User: The target is a bacterial DUF2795 domain-containing protein.
Target sequence: MSDELLDQAMLFEVVENQLADNYPKQVTETLMRLRMTGHSREEAIELIACALAPEMIDVIEHQQSFNLDRYAGHLAQLPETPWLTDEE
Starting minibinder, 89 residues: MSEELIEKLEYYAKFIESIKSEVLLRSLIKIFSRRIRKAAKELGIPISDFFDEDFSDSDFSEEELKEILFIFVAIYLLLLEIRKRRRKQ

Structure prediction before any mutation:
Amino acid sequence: MSDELLDQAMLFEVVENQLADNYPKQVTETLMRLRMTGHSREEAIELIACALAPEMIDVIEHQQSFNLDRYAGHLAQLPETPWLTDEE
Amino acid sequence: MSEELIEKLEYYAKFIESIKSEVLLRSLIKIFSRRIRKAAKELGIPISDFFDEDFSDSDFSEEELKEILFIFVAIYLLLLEIRKRRRKQ
């Protein structure tokens, strides 16, 4: 059963689950990179959630499958925010 | 306003109210700003330069950021409703 109600706690839980599962691997890689460049774990989770949120919103609004490739591409850009690129 | 639109507004109101991360609030404002500009351009609807402003860099409080975000979400959903109705003429 999909959870129609999205909130911040759910976003962070999804990120934590991705880290626990090491999938997609880009999430763990991004967390490690952000930590190495001076972000706390909490800040890194917040930044990863910024990349995750629009992808989950797209799934909910368009009833599409999750766009893993776009998510991974946005993760690679952090801490630069992915919403600044118009080519997507 | 259709029941579906009202339900979406209520959904986003609850989502926005749940957010405590200023980083996430500012990110979402930018995301919906882009969505508004893209939808308006597709529909040929002129919009104010207001949506070209980078509100995420301002000194707004958490509560003010939530208010801005909800307004942007509401505008975006209305643009989608207009697009939907044009496609089903």
What is the site like?

Expert: It combines a loop around target Leu6 and Asp7, nearby Gln8, and a helical surface where Cys50, Pro54 and Ile57 lie between acidic Glu46 and Glu61. Target Trp83 and Leu84 flank it. All structures and binding effects here are computed predictions, not measurements.

User: Does the p.Ile19His variant enhance binding to the target?

Expert: No, it is predicted to reduce binding sharply. Binder Ile19, in the loop after helix 1, only grazes target Gln8, yet with histidine no reliable complex emerges. That faint contact doesn't explain the loss. The starting design remains the running best.

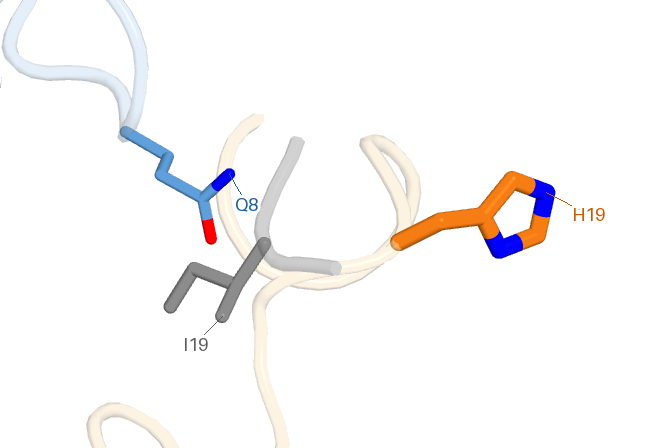
p.Ile19His is overlaid on the earlier pose near target Gln8, with the old side chain gray, the new one orange and target residues blue. Only one of the repeated predictions is pictured each time, with dashes for its possible hydrogen bonds; some don't hold up in repeat predictions, and the text doesn't count them.

User: What does p.Leu24Val do to binding?

Expert: It greatly weakens predicted binding and is dropped. Binder Leu24, in helix 2, rests against target Cys50, while the valine variant finds no dependable placement. Valine is shorter and less suited to helices, so reach or helix stability may suffer.

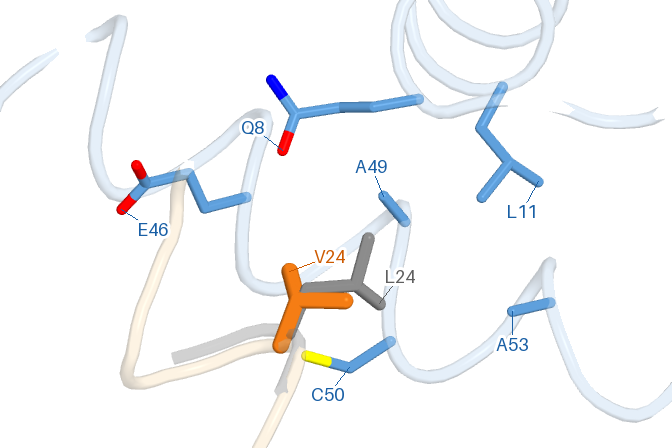
p.Leu24Val is overlaid on the earlier pose near target Leu11, Ala49 and Cys50.

User: Quick q: does p.Tyr12Gln with p.Ser27Pro make it bind better?

Expert: No, it is predicted to bind far worse, so neither is kept. Binder Tyr12 in helix 1 hydrogen-bonds to target Glu61, and binder Ser27 in helix 2 touches target Cys50 and Trp83. The variant has no convincing pose. Proline may disrupt the helix, but this step cannot separate the mutations.

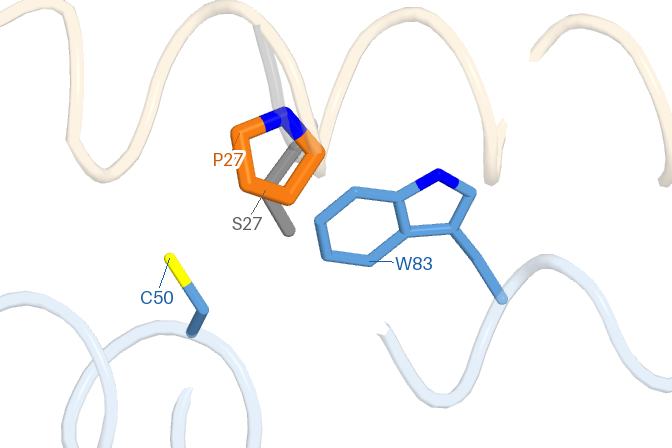
p.Ser27Pro is overlaid on the earlier pose beside target Cys50 and Trp83.

User: Would p.Ser27Ala bind weaker than the running best, or stronger?

Expert: Stronger, by prediction, and it becomes the running best. Alanine keeps the contact with target Cys50 but loses Trp83. Binder Lys30 now meets target Leu84, and binder Arg35 meets target Ile57. A small, nonpolar, helix-favoring residue plausibly fits against cysteine better than a hydroxyl does.

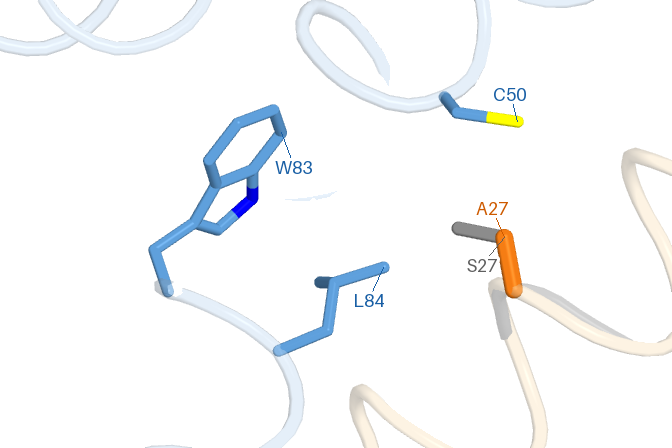
p.Ser27Ala is shown with target Cys50, Trp83 and Leu84.

User: Is this binder improved by p.Phe15Tyr?

Expert: It appears not; predicted binding worsens, so phenylalanine stays. Binder Phe15 in helix 1 lies against target Leu6, Asp7 and Leu11. Tyrosine trades Leu11 for target Asp3 and Glu4. Despite new packing elsewhere, binder Tyr11 and Ser18 lose hydrogen bonds to the target backbone. The added hydroxyl may suit this partly nonpolar spot poorly.

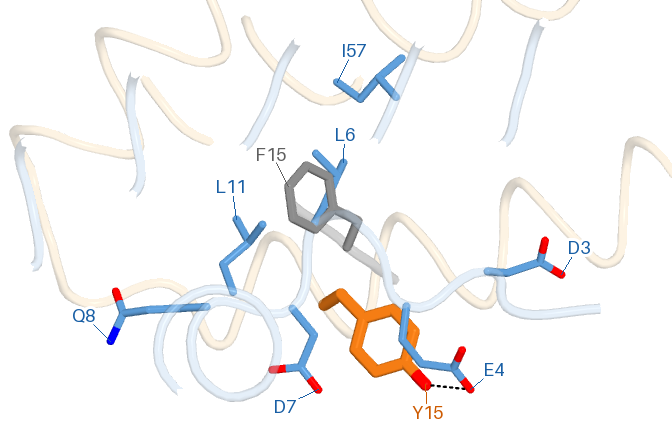
p.Phe15Tyr is shown with target Asp3, Glu4, Leu6, Asp7 and Leu11.

User: Does p.Ser18Thr enhance binding?

Expert: No, modelled binding is essentially unaltered, and serine stays. At this helix 1 position, both residues touch target Asp7 and hydrogen-bond to the Gln8 backbone. The extra methyl seems to add little.

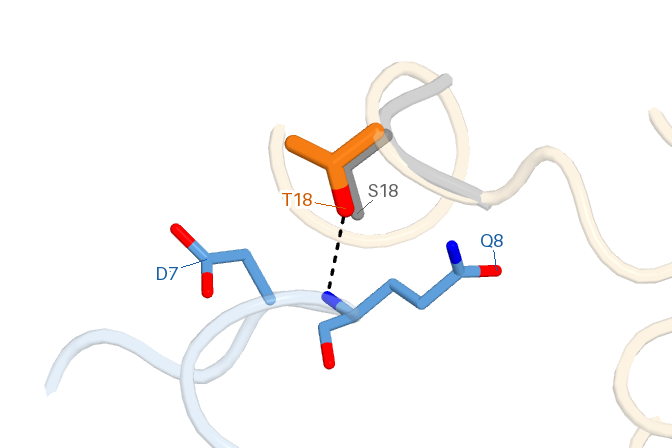
p.Ser18Thr is shown with target Asp7 and Gln8.

User: What does p.Tyr76Arg do to binding?

Expert: Nothing notable; predicted binding holds steady, and the mutation is left out. Binder Tyr76 in helix 3 hardly reaches target Glu61, whereas arginine forms a salt bridge with it. Binder Arg34 also gains contact with target Glu87. The cost of taking charges out of water may offset the pairing.

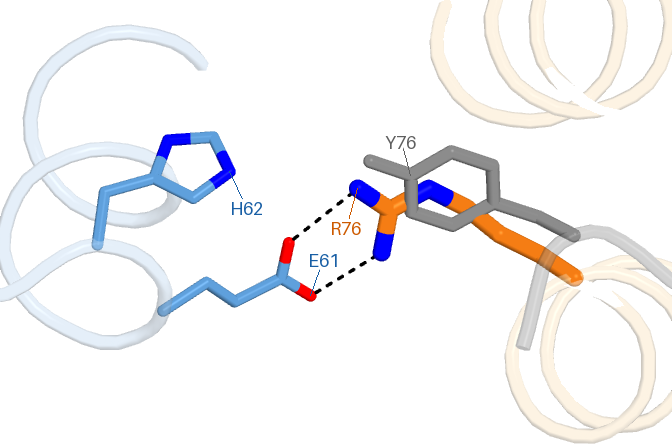
p.Tyr76Arg is shown with target Glu61 and His62.

User: Quick q: does p.Tyr12Lys make it bind better?

Expert: No, computed binding is far worse, so tyrosine stays. Binder Tyr12 hydrogen-bonds to target Glu61. Lysine could in principle pair with that acid, yet no trustworthy pose results. A positive charge apparently cannot replace the ring and its hydroxyl.

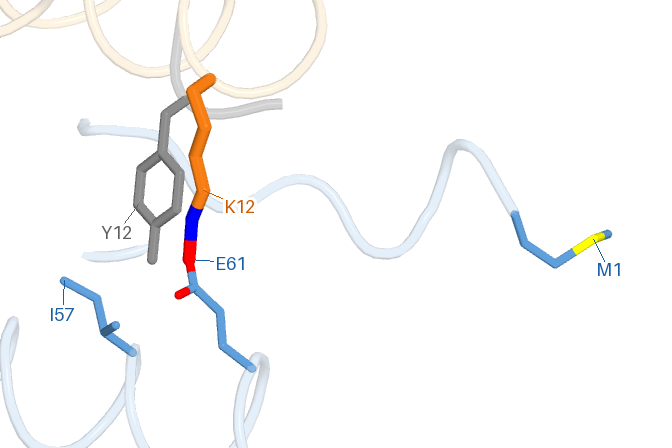
p.Tyr12Lys is shown with target Ile57 and Glu61.

User: Would p.Tyr11His bind weaker than the running best, or stronger?

Expert: Probably neither; the predictions are roughly equal, and it isn't kept. Binder Tyr11 in helix 1 contacts target Leu5 and Leu6 and hydrogen-bonds to the Leu6 backbone. Histidine retains only Leu5, while target Leu11 switches from binder Phe15 to binder Leu24. That hydrogen bond therefore looks dispensable.

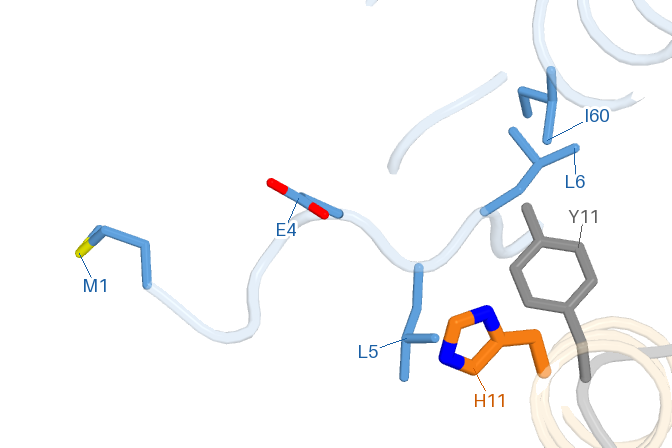
p.Tyr11His is shown with target Glu4, Leu5, Leu6 and Ile60.

User: Is this binder improved by p.Glu7His?

Expert: It appears not; predicted binding barely changes, and the running best stands. Neither residue at this helix 1 position keeps a consistent contact with the target.

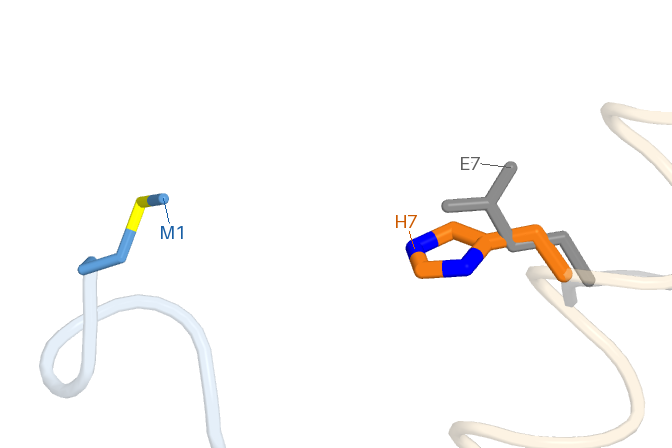
p.Glu7His is shown with target Met1.

User: Does p.Leu24Ile with p.Ala27Pro enhance binding?

Expert: No, the pair greatly reduces predicted binding and is discarded. Binder Leu24 and Ala27 both sit against target Cys50, and the variant cannot be placed reliably. Proline, which lacks the backbone hydrogen a helix needs, is again suspect. But isoleucine branches near the backbone like valine, so either could be responsible.

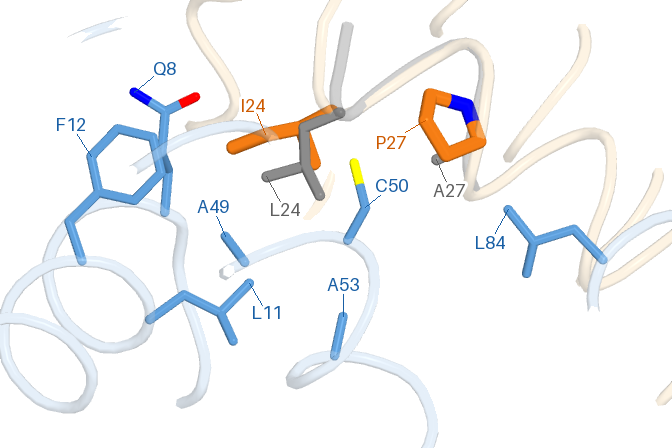
p.Leu24Ile and p.Ala27Pro are overlaid on the earlier pose near target Ala49, Cys50 and Leu84.

User: What does p.Glu7Gly do to binding?

Expert: Nothing notable; modelled binding holds steady, so glutamate stays. Neither residue engages the target steadily, which may explain the tolerance even for helix-loosening glycine. Binder Tyr11 gains a hydrogen bond to the target Glu4 backbone without evident benefit.

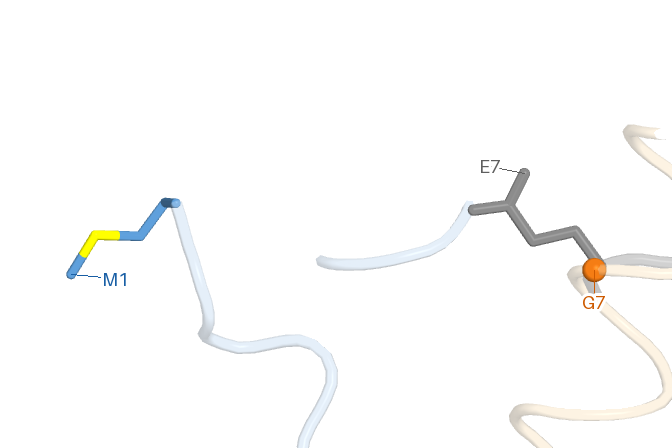
p.Glu7Gly is shown with target Met1.

User: Quick q: does p.Lys20Tyr make it bind better?

Expert: No, it is expected to bind worse, and lysine stays. This binder loop position hydrogen-bonds to target Gln8 through its own backbone with either side chain, and binder Tyr11 again gains its bond to target Glu4. The contacts don't account for the decline.

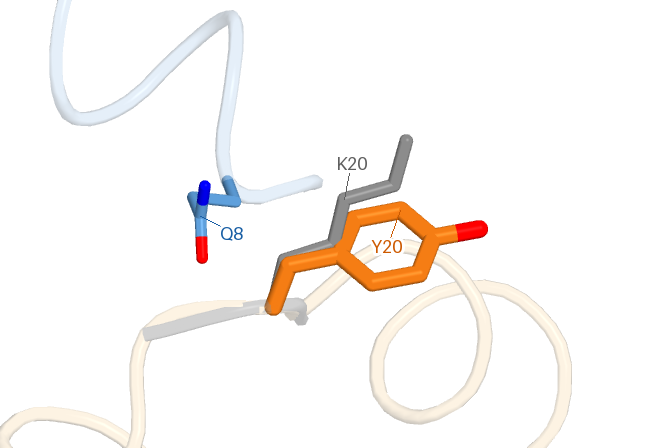
p.Lys20Tyr is shown with target Gln8.

User: Would p.Val23Ile with p.Arg34Gln bind weaker than the running best, or stronger?

Expert: Stronger, the prediction says, and both helix 2 mutations join p.Ser27Ala in the running best. Binder Val23 touches target Glu46, and isoleucine adds Leu47. Binder Arg34 only skims target Trp83, Leu84 and Asp86, whereas glutamine hydrogen-bonds to the Trp83 and Asp86 backbones and rests on Leu84. Binder Leu24 also gains target Ala49. Either the fuller nonpolar packing or the amide's fit to the backbone could help; this step isolates neither.

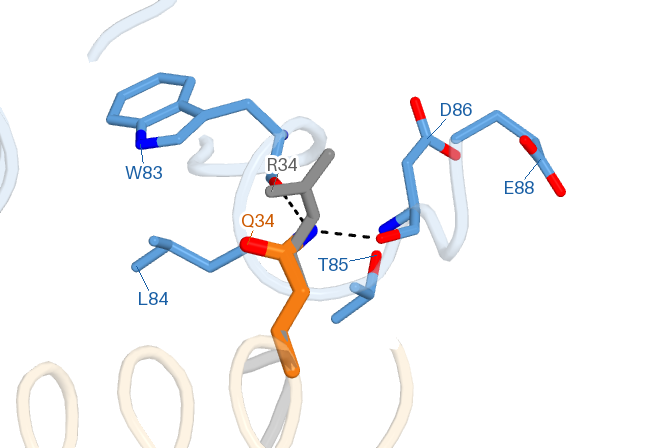
p.Arg34Gln is shown with target Trp83, Leu84 and Asp86.

User: Is this binder improved by p.Tyr12Phe with p.Ile19Thr?

Expert: It appears not; predicted binding worsens greatly, and both are dropped. Phenylalanine lacks the hydroxyl that binder Tyr12 offers target Glu61, and threonine puts a polar group where binder Ile19 brushes target Gln8. No credible complex forms in the model. Other substitutions at each position also fare badly, so the blame is unresolved.

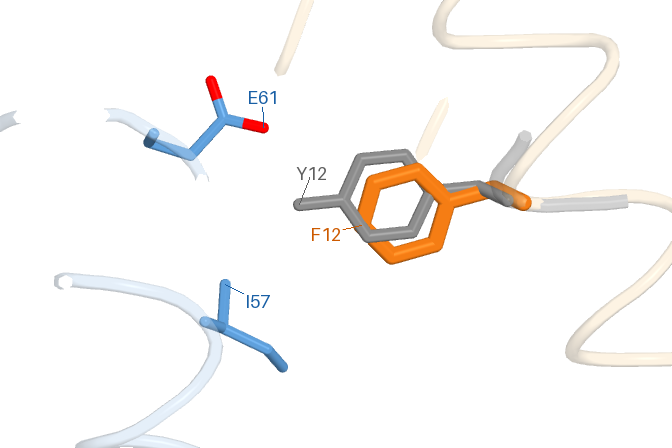
p.Tyr12Phe is overlaid on the earlier pose beside target Ile57 and Glu61.

User: Does p.Ile31Phe enhance binding?

Expert: Yes, it enhances predicted binding and enters the running best. Binder Ile31 in helix 2 contacts target Pro54 and Leu84, and phenylalanine also reaches Ile57. Binder Tyr12 gains target Ile57 as binder Arg35 leaves it, and binder Ile23 loses target Glu46. The broad ring probably covers this nonpolar patch more fully.

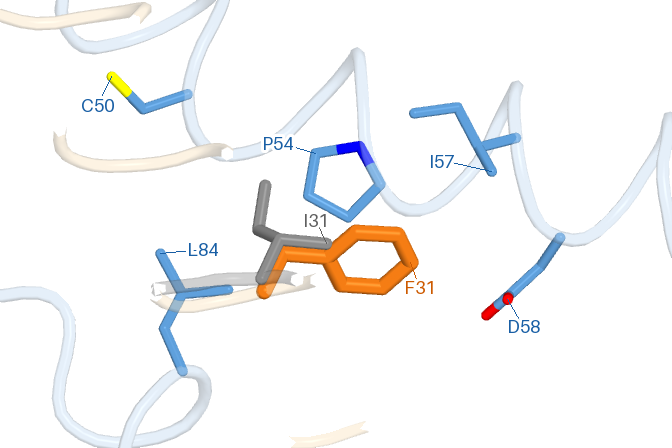
p.Ile31Phe is shown with target Pro54, Ile57 and Leu84.

User: What does p.Phe15Tyr do to binding on this running best?

Expert: It again weakens predicted binding and is left out. Tyrosine keeps target Leu6 and Asp7 and adds a hydrogen bond to the Leu6 backbone, but loses Leu11. Among other shifts, binder Tyr11 loses target Ile60 and binder Tyr12 loses target Ile57. The ring leaves target Leu11 in both steps, suggesting that a purely nonpolar ring sits better here.

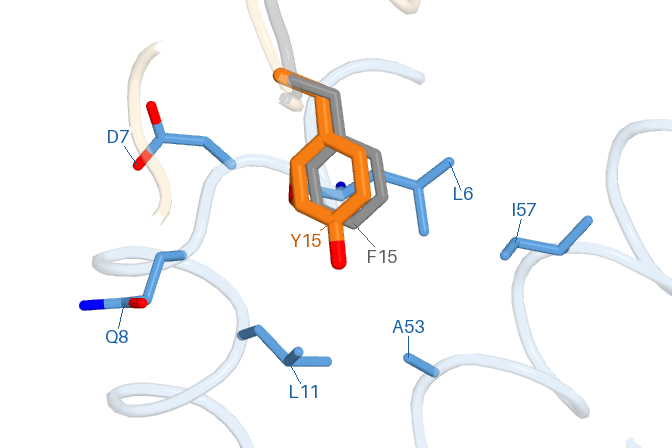
p.Phe15Tyr is shown with target Leu6, Asp7 and Leu11.

User: Quick q: does p.Ile19Leu make it bind better?

Expert: No, computed binding stays about the same, so isoleucine remains. Leucine settles against target Gln8, which binder Ile19 only grazes, and binder Ile23 regains target Glu46. Set beside histidine and, less clearly, threonine, this suggests a preference for aliphatic side chains here, perhaps to shape the loop.

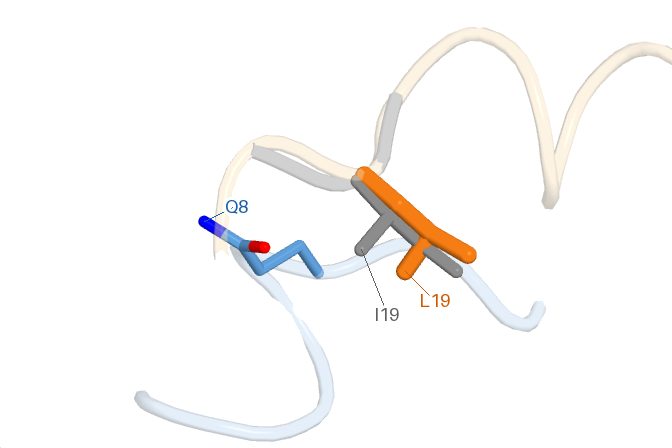
p.Ile19Leu is shown with target Gln8.

User: Which design is best overall?

Expert: The one carrying p.Val23Ile, p.Ser27Ala, p.Ile31Phe and p.Arg34Gln, all in helix 2. It is predicted to bind far better than the start, with a confidently modelled interface.
Final sequence: MSEELIEKLEYYAKFIESIKSEILLRALIKFFSQRIRKAAKELGIPISDFFDEDFSDSDFSEEELKEILFIFVAIYLLLLEIRKRRRKQ

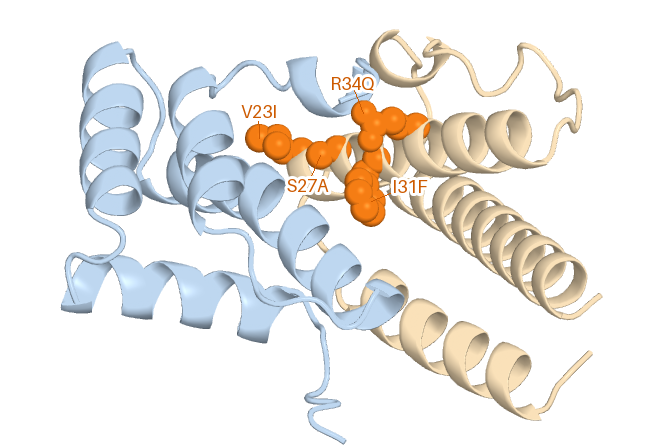
The final complex has the target in pale blue and the binder in pale orange, with side chains that differ from the start as orange spheres.

User: What does this target want from a binder?

Expert: The predictions favor nonpolar packing from binder helix 2: Leu24 and a small Ala27 against target Cys50, and an aromatic Phe31 across target Pro54, Ile57 and Leu84. Binder Ile23 and Gln34 are favored as a pair, meeting target Leu47 and the Trp83 backbone respectively.

On helix 1, they favor binder Tyr12 reaching target Glu61 and binder Phe15 against target Leu6 and Leu11. Binder position 18 takes serine or threonine, and position 19 isoleucine or leucine. Binder Ser21, Phe32 and Arg35 contact target Glu46, Ile57 and Asp58 respectively, though no step tests them. The mutations tried at binder positions 7, 11 and 76 make little difference.

In the binder, the predictions disfavor lysine at 12, tyrosine at 15 or 20, histidine at 19 and valine at 24. Proline at 27 also looks worth avoiding, though it appears only alongside other mutations.